Mutations in a minibinder directed at a Streptomyces DUF3574 protein

The target was a DUF3574 domain-containing protein from Streptomyces, possibly a single domain of it. The site was a mainly helical surface bearing charged, aromatic and small nonpolar side chains.

Target sequence: MTPISDDSPRASRGPRRSRLRLAAITLSAALLGAGAPTAYAALTDDARPTTTRTAAPPQKTAEGRPYIETSLLFGTARPNGGPPVTDKEFHAFVDAYVTPRFPAGLTVQDGYGQYRDSHGTIERERSYELILLYPTSQARPNGPKIEQIRAAYMKRFGQESVARIDDSARVDF

Starting binder, 64 residues: MDFSKLTTEELRAELQRLAREKGGRIPADAPDEDLEFYAELYLYMMIDDGEVPPGEEKPVRRRA

Predicted complex (target, then binder):
């Protein structure tokens, strides 16, 4: 027995602690995403309106035009261990799955998620936010594309969820 | 579509062709070690699009 008894604090001890922390971090990311589905349904609320819900003709207005801002939040910790998702892996995912679906543009920001686990430990994980802006009139055709992006990330990187946040915005380019 | 039989140069060319066809990108200076990852992503996308049967998404982790 070593004097410090495996007190290499950064080194993983038994798998139990590593698994618990990974799982808890993943759950936190999932909790953030749980609210997004409601906005998706509201964005497809085209039942009444209408045939003329095309975006307004390309006339300029002083205050910008109606857009949807969709934010997707991606965690990077893997539930079964292994290295977290890297910048290279995330950017390659964006290049292959997101750009073809949203060629008009996208924004990626990086950050971290943080939460207190059931043992009182603050857990932190790198995360990415993907921001998509599209005219409100395109909400219906874009919904399936966004869901494909979420599903592919969850499957490819073993994530339990990708949070989706939709909001209305006025955007002037 | 069998990426496991391509050399690294052939794989890079094929992936650039697929990126152009699909409207995606692969950095022109992507390191060779990144190409297998891009290949896996494009296979998954083609399966999602119905161009490749789901049972054939074997990883392309073979050496070039």
């Amino acid at each position: 027995m070593t004097p410090i008894s495996d007190d290499s604090p950064r080194a993983s001890r038994g798998p139990r602690r590593s698994r618990l922390r990974l799982a808890a971090i993943t759950l936190s990311a999932a909790l953030l995403g749980a609210g997004a589905p409601t906005a998706y349904a509201a964005l497809t609320d085209d039942a009444r309106p209408t045939t003329t819900r095309t975006a307004a003709p390309p006339q300029k207005t002083a205050e910008g035009r109606p857009y949807i801002e969709t934010s997707l939040l991606f965690g990077t910790a893997r539930p079964n261990g292994g290295p977290p998702v890297t910048d290279k892996e995330f950017h390659a995912f964006v290049d292959a799955y997101v750009t073809p679906r949203f060629p008009a543009g996208l924004t990626v920001q990086d950050g971290y998620g943080q939460y207190r686990d059931s043992h009182g430990t603050i857990e932190r994980e790198r995360s990415y936010e993907l921001i998509l802006l599209y005219p409100t009139s395109q909400a219906r055709p874009n919904g399936p594309k966004i869901e494909q992006i979420r599903a592919a990330y969850m499957k490819r990187f073993g994530q339990e969820s990708v949070a989706r946040i939709d909001d209305s915005a006025r955007v002037d380019f | 579509m069998d990426f496991s039989k391509l050399t690294t140069e052939e794989l890079r060319a094929e992936l650039q062709r697929l990126a152009r066809e699909k409207g995606g990108r692969i950095p022109a200076d992507a390191p060779d070690e990144d190409l297998e990852f891009y290949a896996e992503l494009y296979l998954y996308m083609m399966i999602d699009d119905g161009e490749v049967p789901p049972g054939e998404e074997k990883p392309v982790r073979r050496r070039a």

All structures and effects described here were computed, not measured. The starting design could not be placed on the target with confidence. Each variant was compared with the template, the best design up to that point, and all mutations were in the binder.

(1) L41M was predicted to outperform the template as a binder. A defined pose emerged, with Met41, on the binder's second helix, resting against target Ala92 and Phe93. The flexible, unbranched methionine may have fitted this nonpolar patch better than leucine. The mutation was kept.

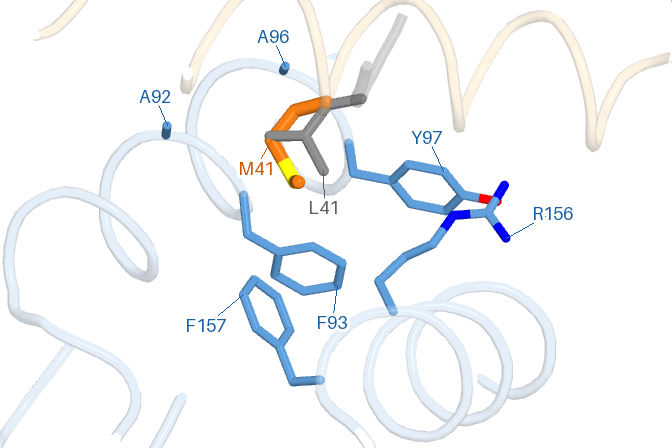
L41M near target Ala92 and Phe93, with the old side chain gray, the new one orange and target residues blue. Only one of the repeated predictions is pictured each time, with dashes for its possible hydrogen bonds; a bond that most other predictions lack is treated as absent in the text.

(2) For D48E, binding was expected to be weaker than the template's. Asp48, further along the second helix, had lain against target Tyr97 and hydrogen-bonded to it; with glutamate, no reliable pose remained. Since the charge was unchanged, the extra methylene probably misplaced the carboxylate. Asp48 was retained.

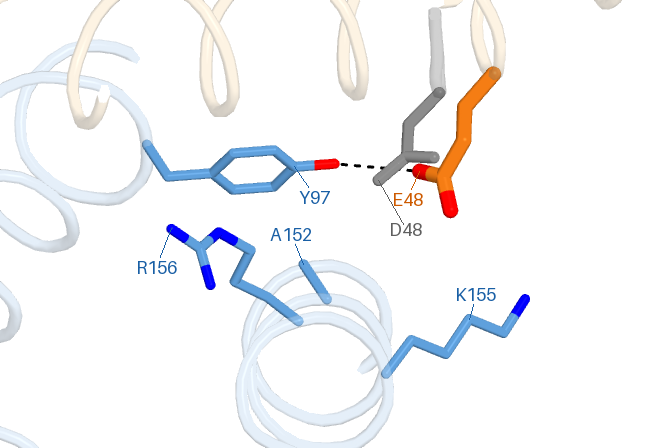
D48E with target Tyr97, Ala152, Lys155 and Arg156.

(3) With Y38F, predicted binding was far poorer. Tyr38, also on the second helix, had contacted target Ala92 and Asp95 and formed a hydrogen bond to the latter. Removing only the hydroxyl left the pose uncertain, suggesting that this bond helped to position the binder. Tyrosine stayed.

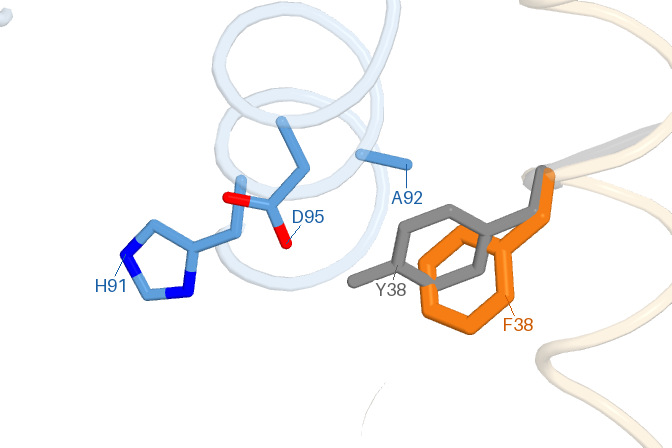
Y38F overlaid on the earlier design's pose, with target His91, Ala92 and Asp95.

(4) Computed affinity decreased following R25Q, which was discarded. In the binder loop preceding the second helix, Gln25 kept arginine's packing and backbone hydrogen bond with target Asp95, but being neutral it lost the salt bridge, a likely cause of the decline. Binder Met45 also traded contact with target Pro100 for Ala96, and binder Asp48 ceased to pack against target Tyr97.

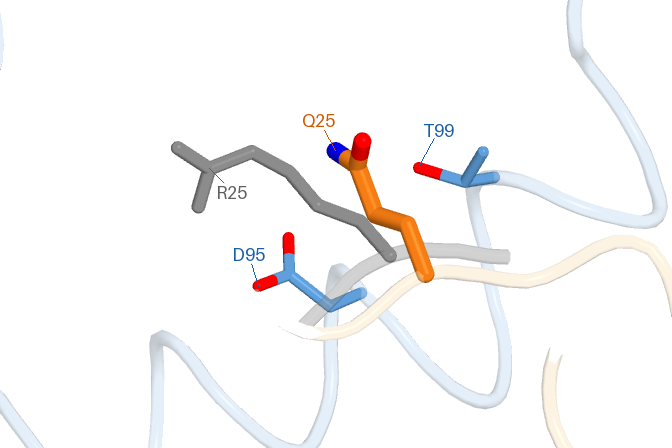
R25Q with target Asp95 and Thr99.

(5) For Y38D, modelled binding deteriorated sharply, and the template was unchanged. The ring packing and hydrogen bond of Tyr38 gave way to an undefined pose. Aspartate was probably too short to cover target Ala92, and its charge would be expected to repel target Asp95.

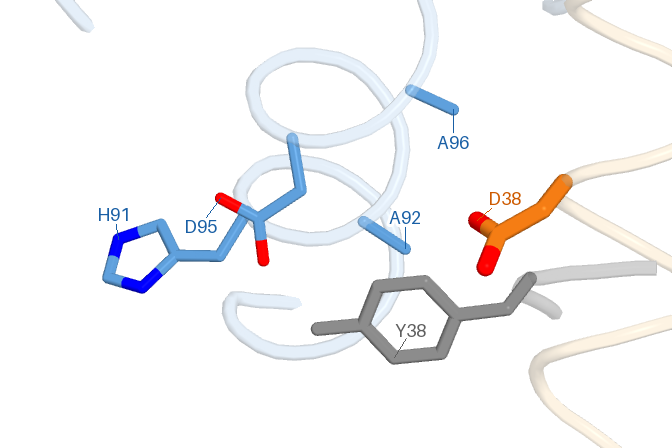
Y38D with target His91, Ala92, Asp95 and Ala96.

(6) P31D was predicted to make a better binder than the template and was adopted. Pro31, in the loop, had made no persistent target contact. Asp31 formed a salt bridge with target Lys88, as did nearby binder Glu33, although binder Met45 lost contact with target Pro100. Added negative charge around the lysine plausibly accounted for the gain.

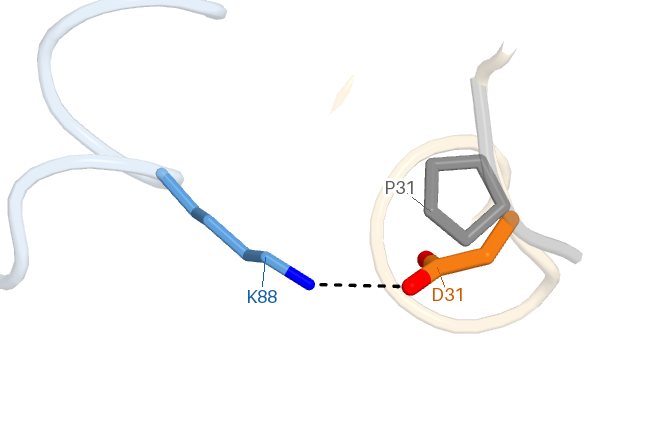
P31D with target Lys88.

(7) The Y42M variant was expected to bind more weakly and was dropped. Both side chains at this helical position touched target Ala96, but surrounding contacts shifted. Binder Glu40 and Met41 engaged target Arg156, and binder Tyr44 met target Tyr97, while binder Glu33 and Phe37 left target Lys88 and Met41 left target Ala92. The tyrosine ring may have kept the Lys88 end of the interface seated.

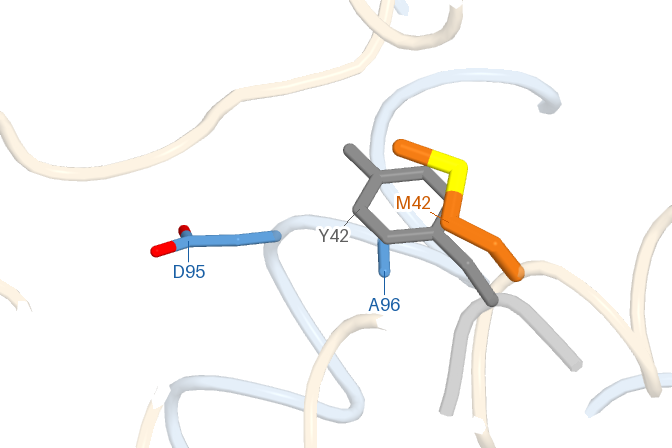
Y42M with target Asp95 and Ala96.

(8) With D34E, binding was predicted to be better, and the mutation was carried forward. Asp34, early in the second helix, had both packed against target Lys88 and formed a salt bridge with it. Glu34 kept only the packing, so the contacts did not explain the improvement. Glutamate's greater helix propensity may have contributed.

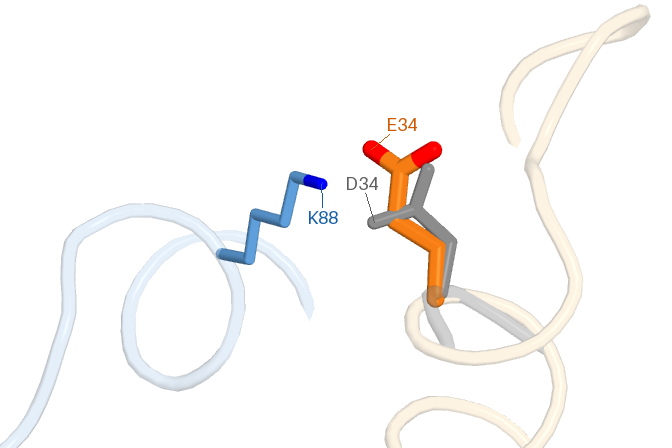
D34E with target Lys88, the old binder overlaid on the new pose.

(9) Predicted affinity fell steeply following G23W, which was rejected. Gly23, in the loop, had only grazed target Thr99 and Pro100. Tryptophan added no more than a marginal contact with target Pro103. The contacts gave no clear reason for the loss, though the loop may have needed a backbone conformation favored by glycine.

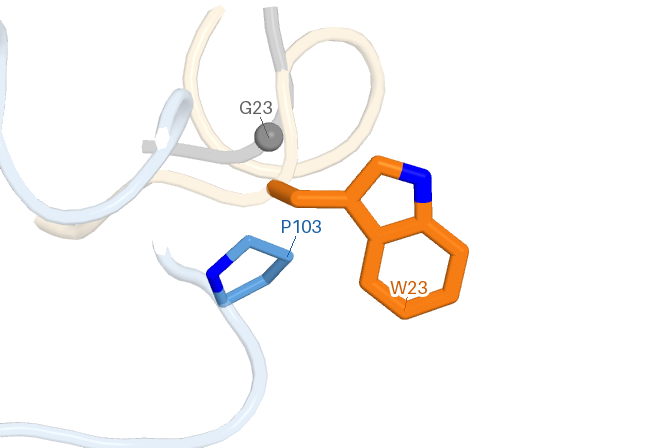
G23W with target Pro103.

(10) For I47Y, modelled binding remained about the same, and the template stood. Neither side chain at this second-helix position engaged the target consistently. Binder Glu40 gained packing and a salt bridge with target Arg156, without evident net benefit.

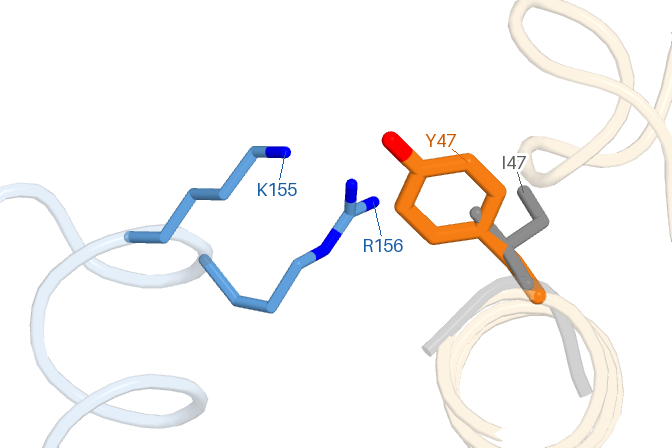
I47Y with target Lys155 and Arg156.

(11) G24P was predicted to leave the template as much the better binder and was set aside. Gly24 had lightly brushed target Asp95, Thr99 and Pro100. Proline pressed against Asp95 and Thr99, and binder Lys22 and Glu40 gained contacts, but binder Arg25 lost its backbone hydrogen bond, packing and salt bridge with target Asp95. The rigid proline probably reshaped the loop and displaced the arginine.

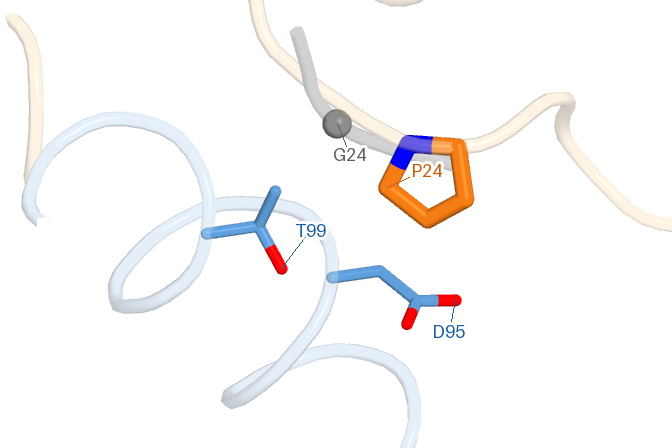
G24P with target Asp95 and Thr99, the old binder overlaid on the new pose.

(12) For Y38R, binding was expected to be far weaker, so Tyr38 remained. Arginine still touched target Ala92 and Asp95 and replaced the hydrogen bond with a salt bridge. However, binder Arg25 lost its backbone bond to Asp95, and binder Glu33 and Glu34 lost their contacts with target Lys88. Charge pairing apparently could not substitute for the tyrosine's shape and hydroxyl.

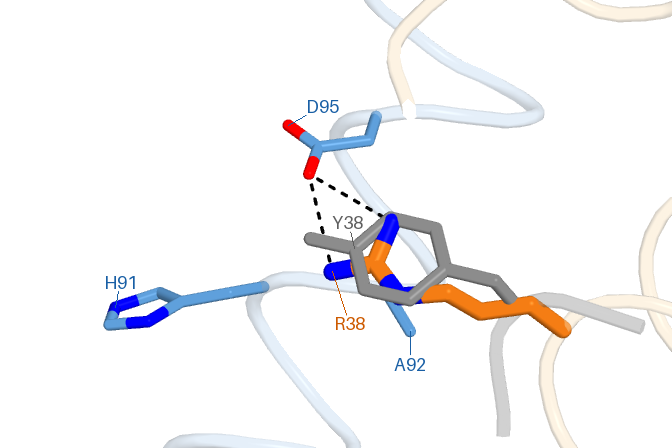
Y38R with target His91, Ala92 and Asp95.

(13) With D48Y, computed binding was much poorer, and the variant was abandoned. In this template, Asp48 had combined its contacts to target Tyr97 with a salt bridge to target Arg156. Tyrosine gave these up to lie against target Ala152 and Lys155, and binder Met41 lost contact with target Phe157. Together with D48E, this suggested a need for a short acidic side chain.

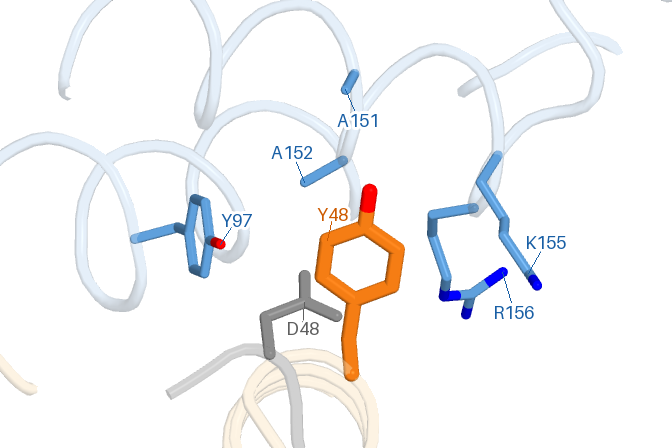
D48Y with target Tyr97, Ala151, Ala152, Lys155 and Arg156.

(14) Predicted affinity decreased greatly following Y38K, which was not kept. Lysine touched target Ala92 and formed a salt bridge with target Asp95, but binder Arg25 lost both its salt bridge and backbone bond there, possibly through competition. Binder Asp48 also stopped packing against target Tyr97. As with arginine, a flexible cation seemed a poor stand-in for the hydroxyl-bearing ring.

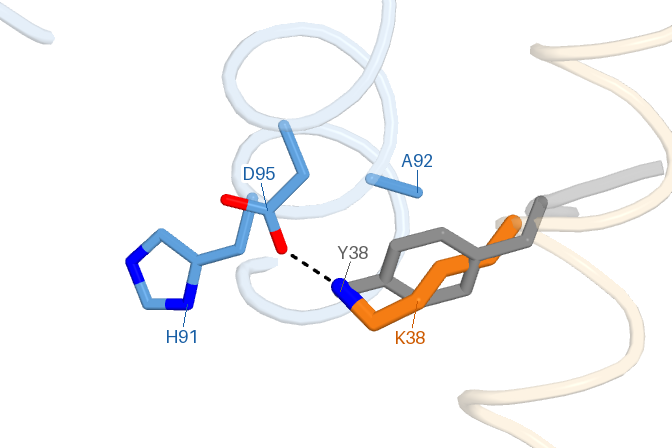
Y38K with target His91, Ala92 and Asp95.

(15) For K22F, modelled binding deteriorated, and lysine was retained. At the end of the binder's first helix, both residues only skimmed target Pro100, so the ring gained no real packing. Binder Asp48 lost its packing against target Tyr97, a distant change that the local contacts did not explain.

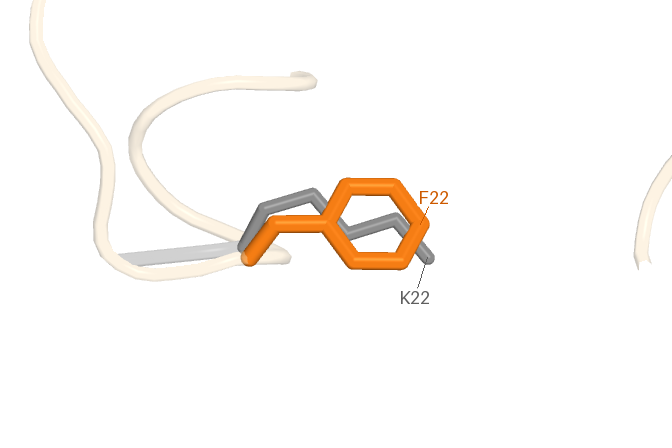
K22F, with no target residue near enough to be drawn.

(16) Y44L was predicted to outperform the template and replaced it. On the second helix, Tyr44 had lain against target Arg156, whereas Leu44 packed against target Tyr97. Binder Glu40 formed a salt bridge with Arg156, and binder Met41 lost contact with target Phe157. The smaller leucine may have fitted better beside Tyr97 while leaving the arginine accessible.

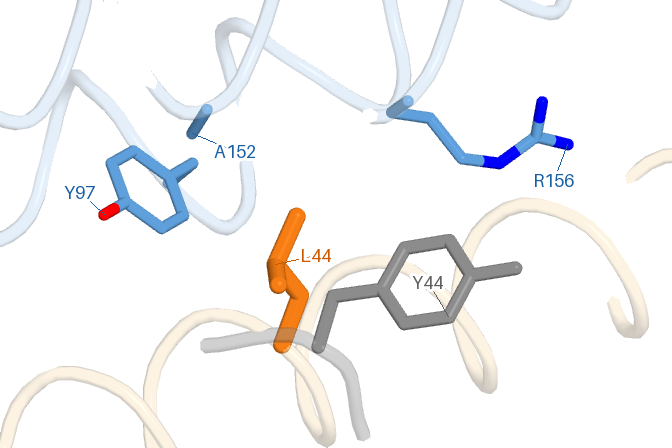
Y44L with target Tyr97, Ala152 and Arg156.

(17) For M45F+I47V+E56T+P59N, binding was expected to be stronger, and all four mutations were kept. Met45, on the second helix, had contacted target Tyr97; Phe45 covered Pro100 and Arg101 as well. Helical position 47 and loop positions 56 and 59 made no lasting target contact before or after, while binder Glu40 added packing against target Arg156. The broader aromatic contact was a plausible contributor, but no mutation was tested alone.

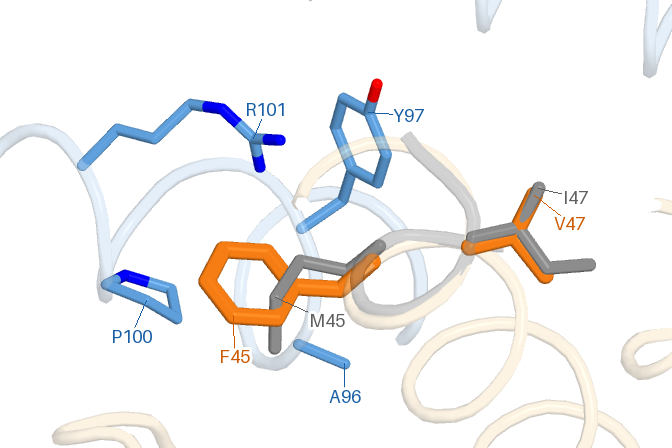
M45F+I47V with target Ala96, Tyr97, Pro100 and Arg101.

(18) With M41Y, predicted binding was poorer, and methionine stayed. Tyrosine touched the same target residues, Ala92, Phe93 and Arg156, so the contacts alone did not explain the decline. Considered alongside the original leucine, the result suggested that this patch suited a slender, flexible side chain better than a branched or aromatic one.

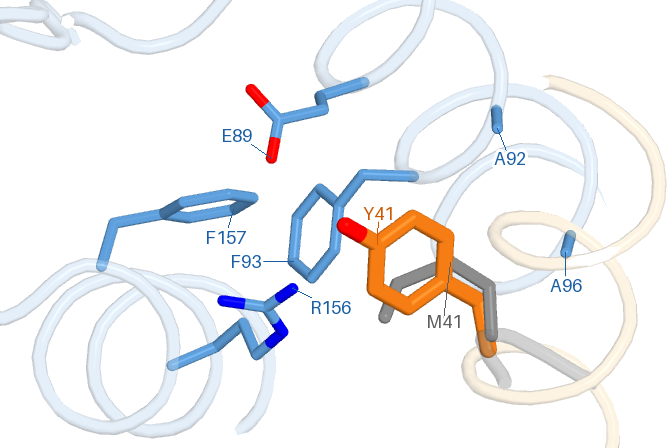
M41Y with target Glu89, Ala92, Phe93, Ala96, Arg156 and Phe157.

The best design overall was variant 17, carrying P31D+D34E+L41M+Y44L+M45F+I47V+E56T+P59N. It had a confidently modelled interface and was predicted to bind far better than the starting design.

Final binder sequence: MDFSKLTTEELRAELQRLAREKGGRIPADADDEELEFYAEMYLLFMVDDGEVPPGTEKNVRRRA

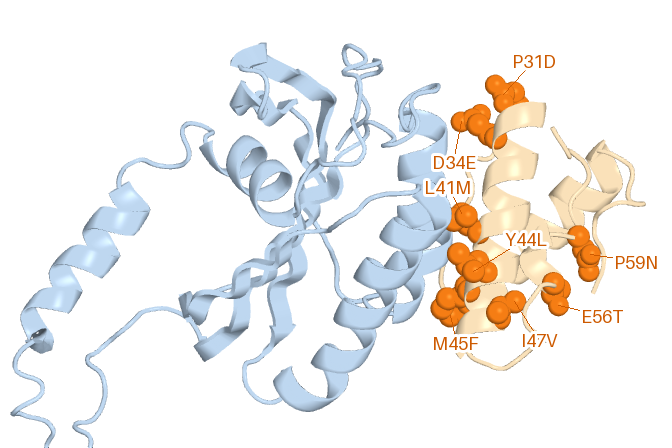
The final complex, with the target pale blue, the binder pale orange and side chains differing from the start as orange spheres.

The predictions favored a binder helix with a nonpolar, partly aromatic center. Binder Met41 lay against target Ala92, Phe93 and Arg156, binder Tyr42 against target Ala96, and binder Leu44 against target Tyr97. Binder Phe45, introduced only in combination, spanned target Tyr97, Pro100 and Arg101.

Around this center, they favored precisely placed polar groups. Target Asp95 was best served by the ring and hydroxyl of binder Tyr38 together with the charge and backbone of binder Arg25. Target Lys88 paired with binder Asp31 and Glu33, with Glu34 and Phe37 packed alongside. At the other end, the short binder Asp48 hydrogen-bonded to target Tyr97 and Gln148, and binder Glu40 paired with target Arg156.

The predictions disfavored every tested replacement of binder Tyr38 and Asp48, bulk or rigidity at Gly23 and Gly24, loss of charge at 25, aromatic rings at 22 and 41, and methionine at 42. A new salt bridge or packing contact was not enough when established contacts with target Asp95 or Lys88 were lost.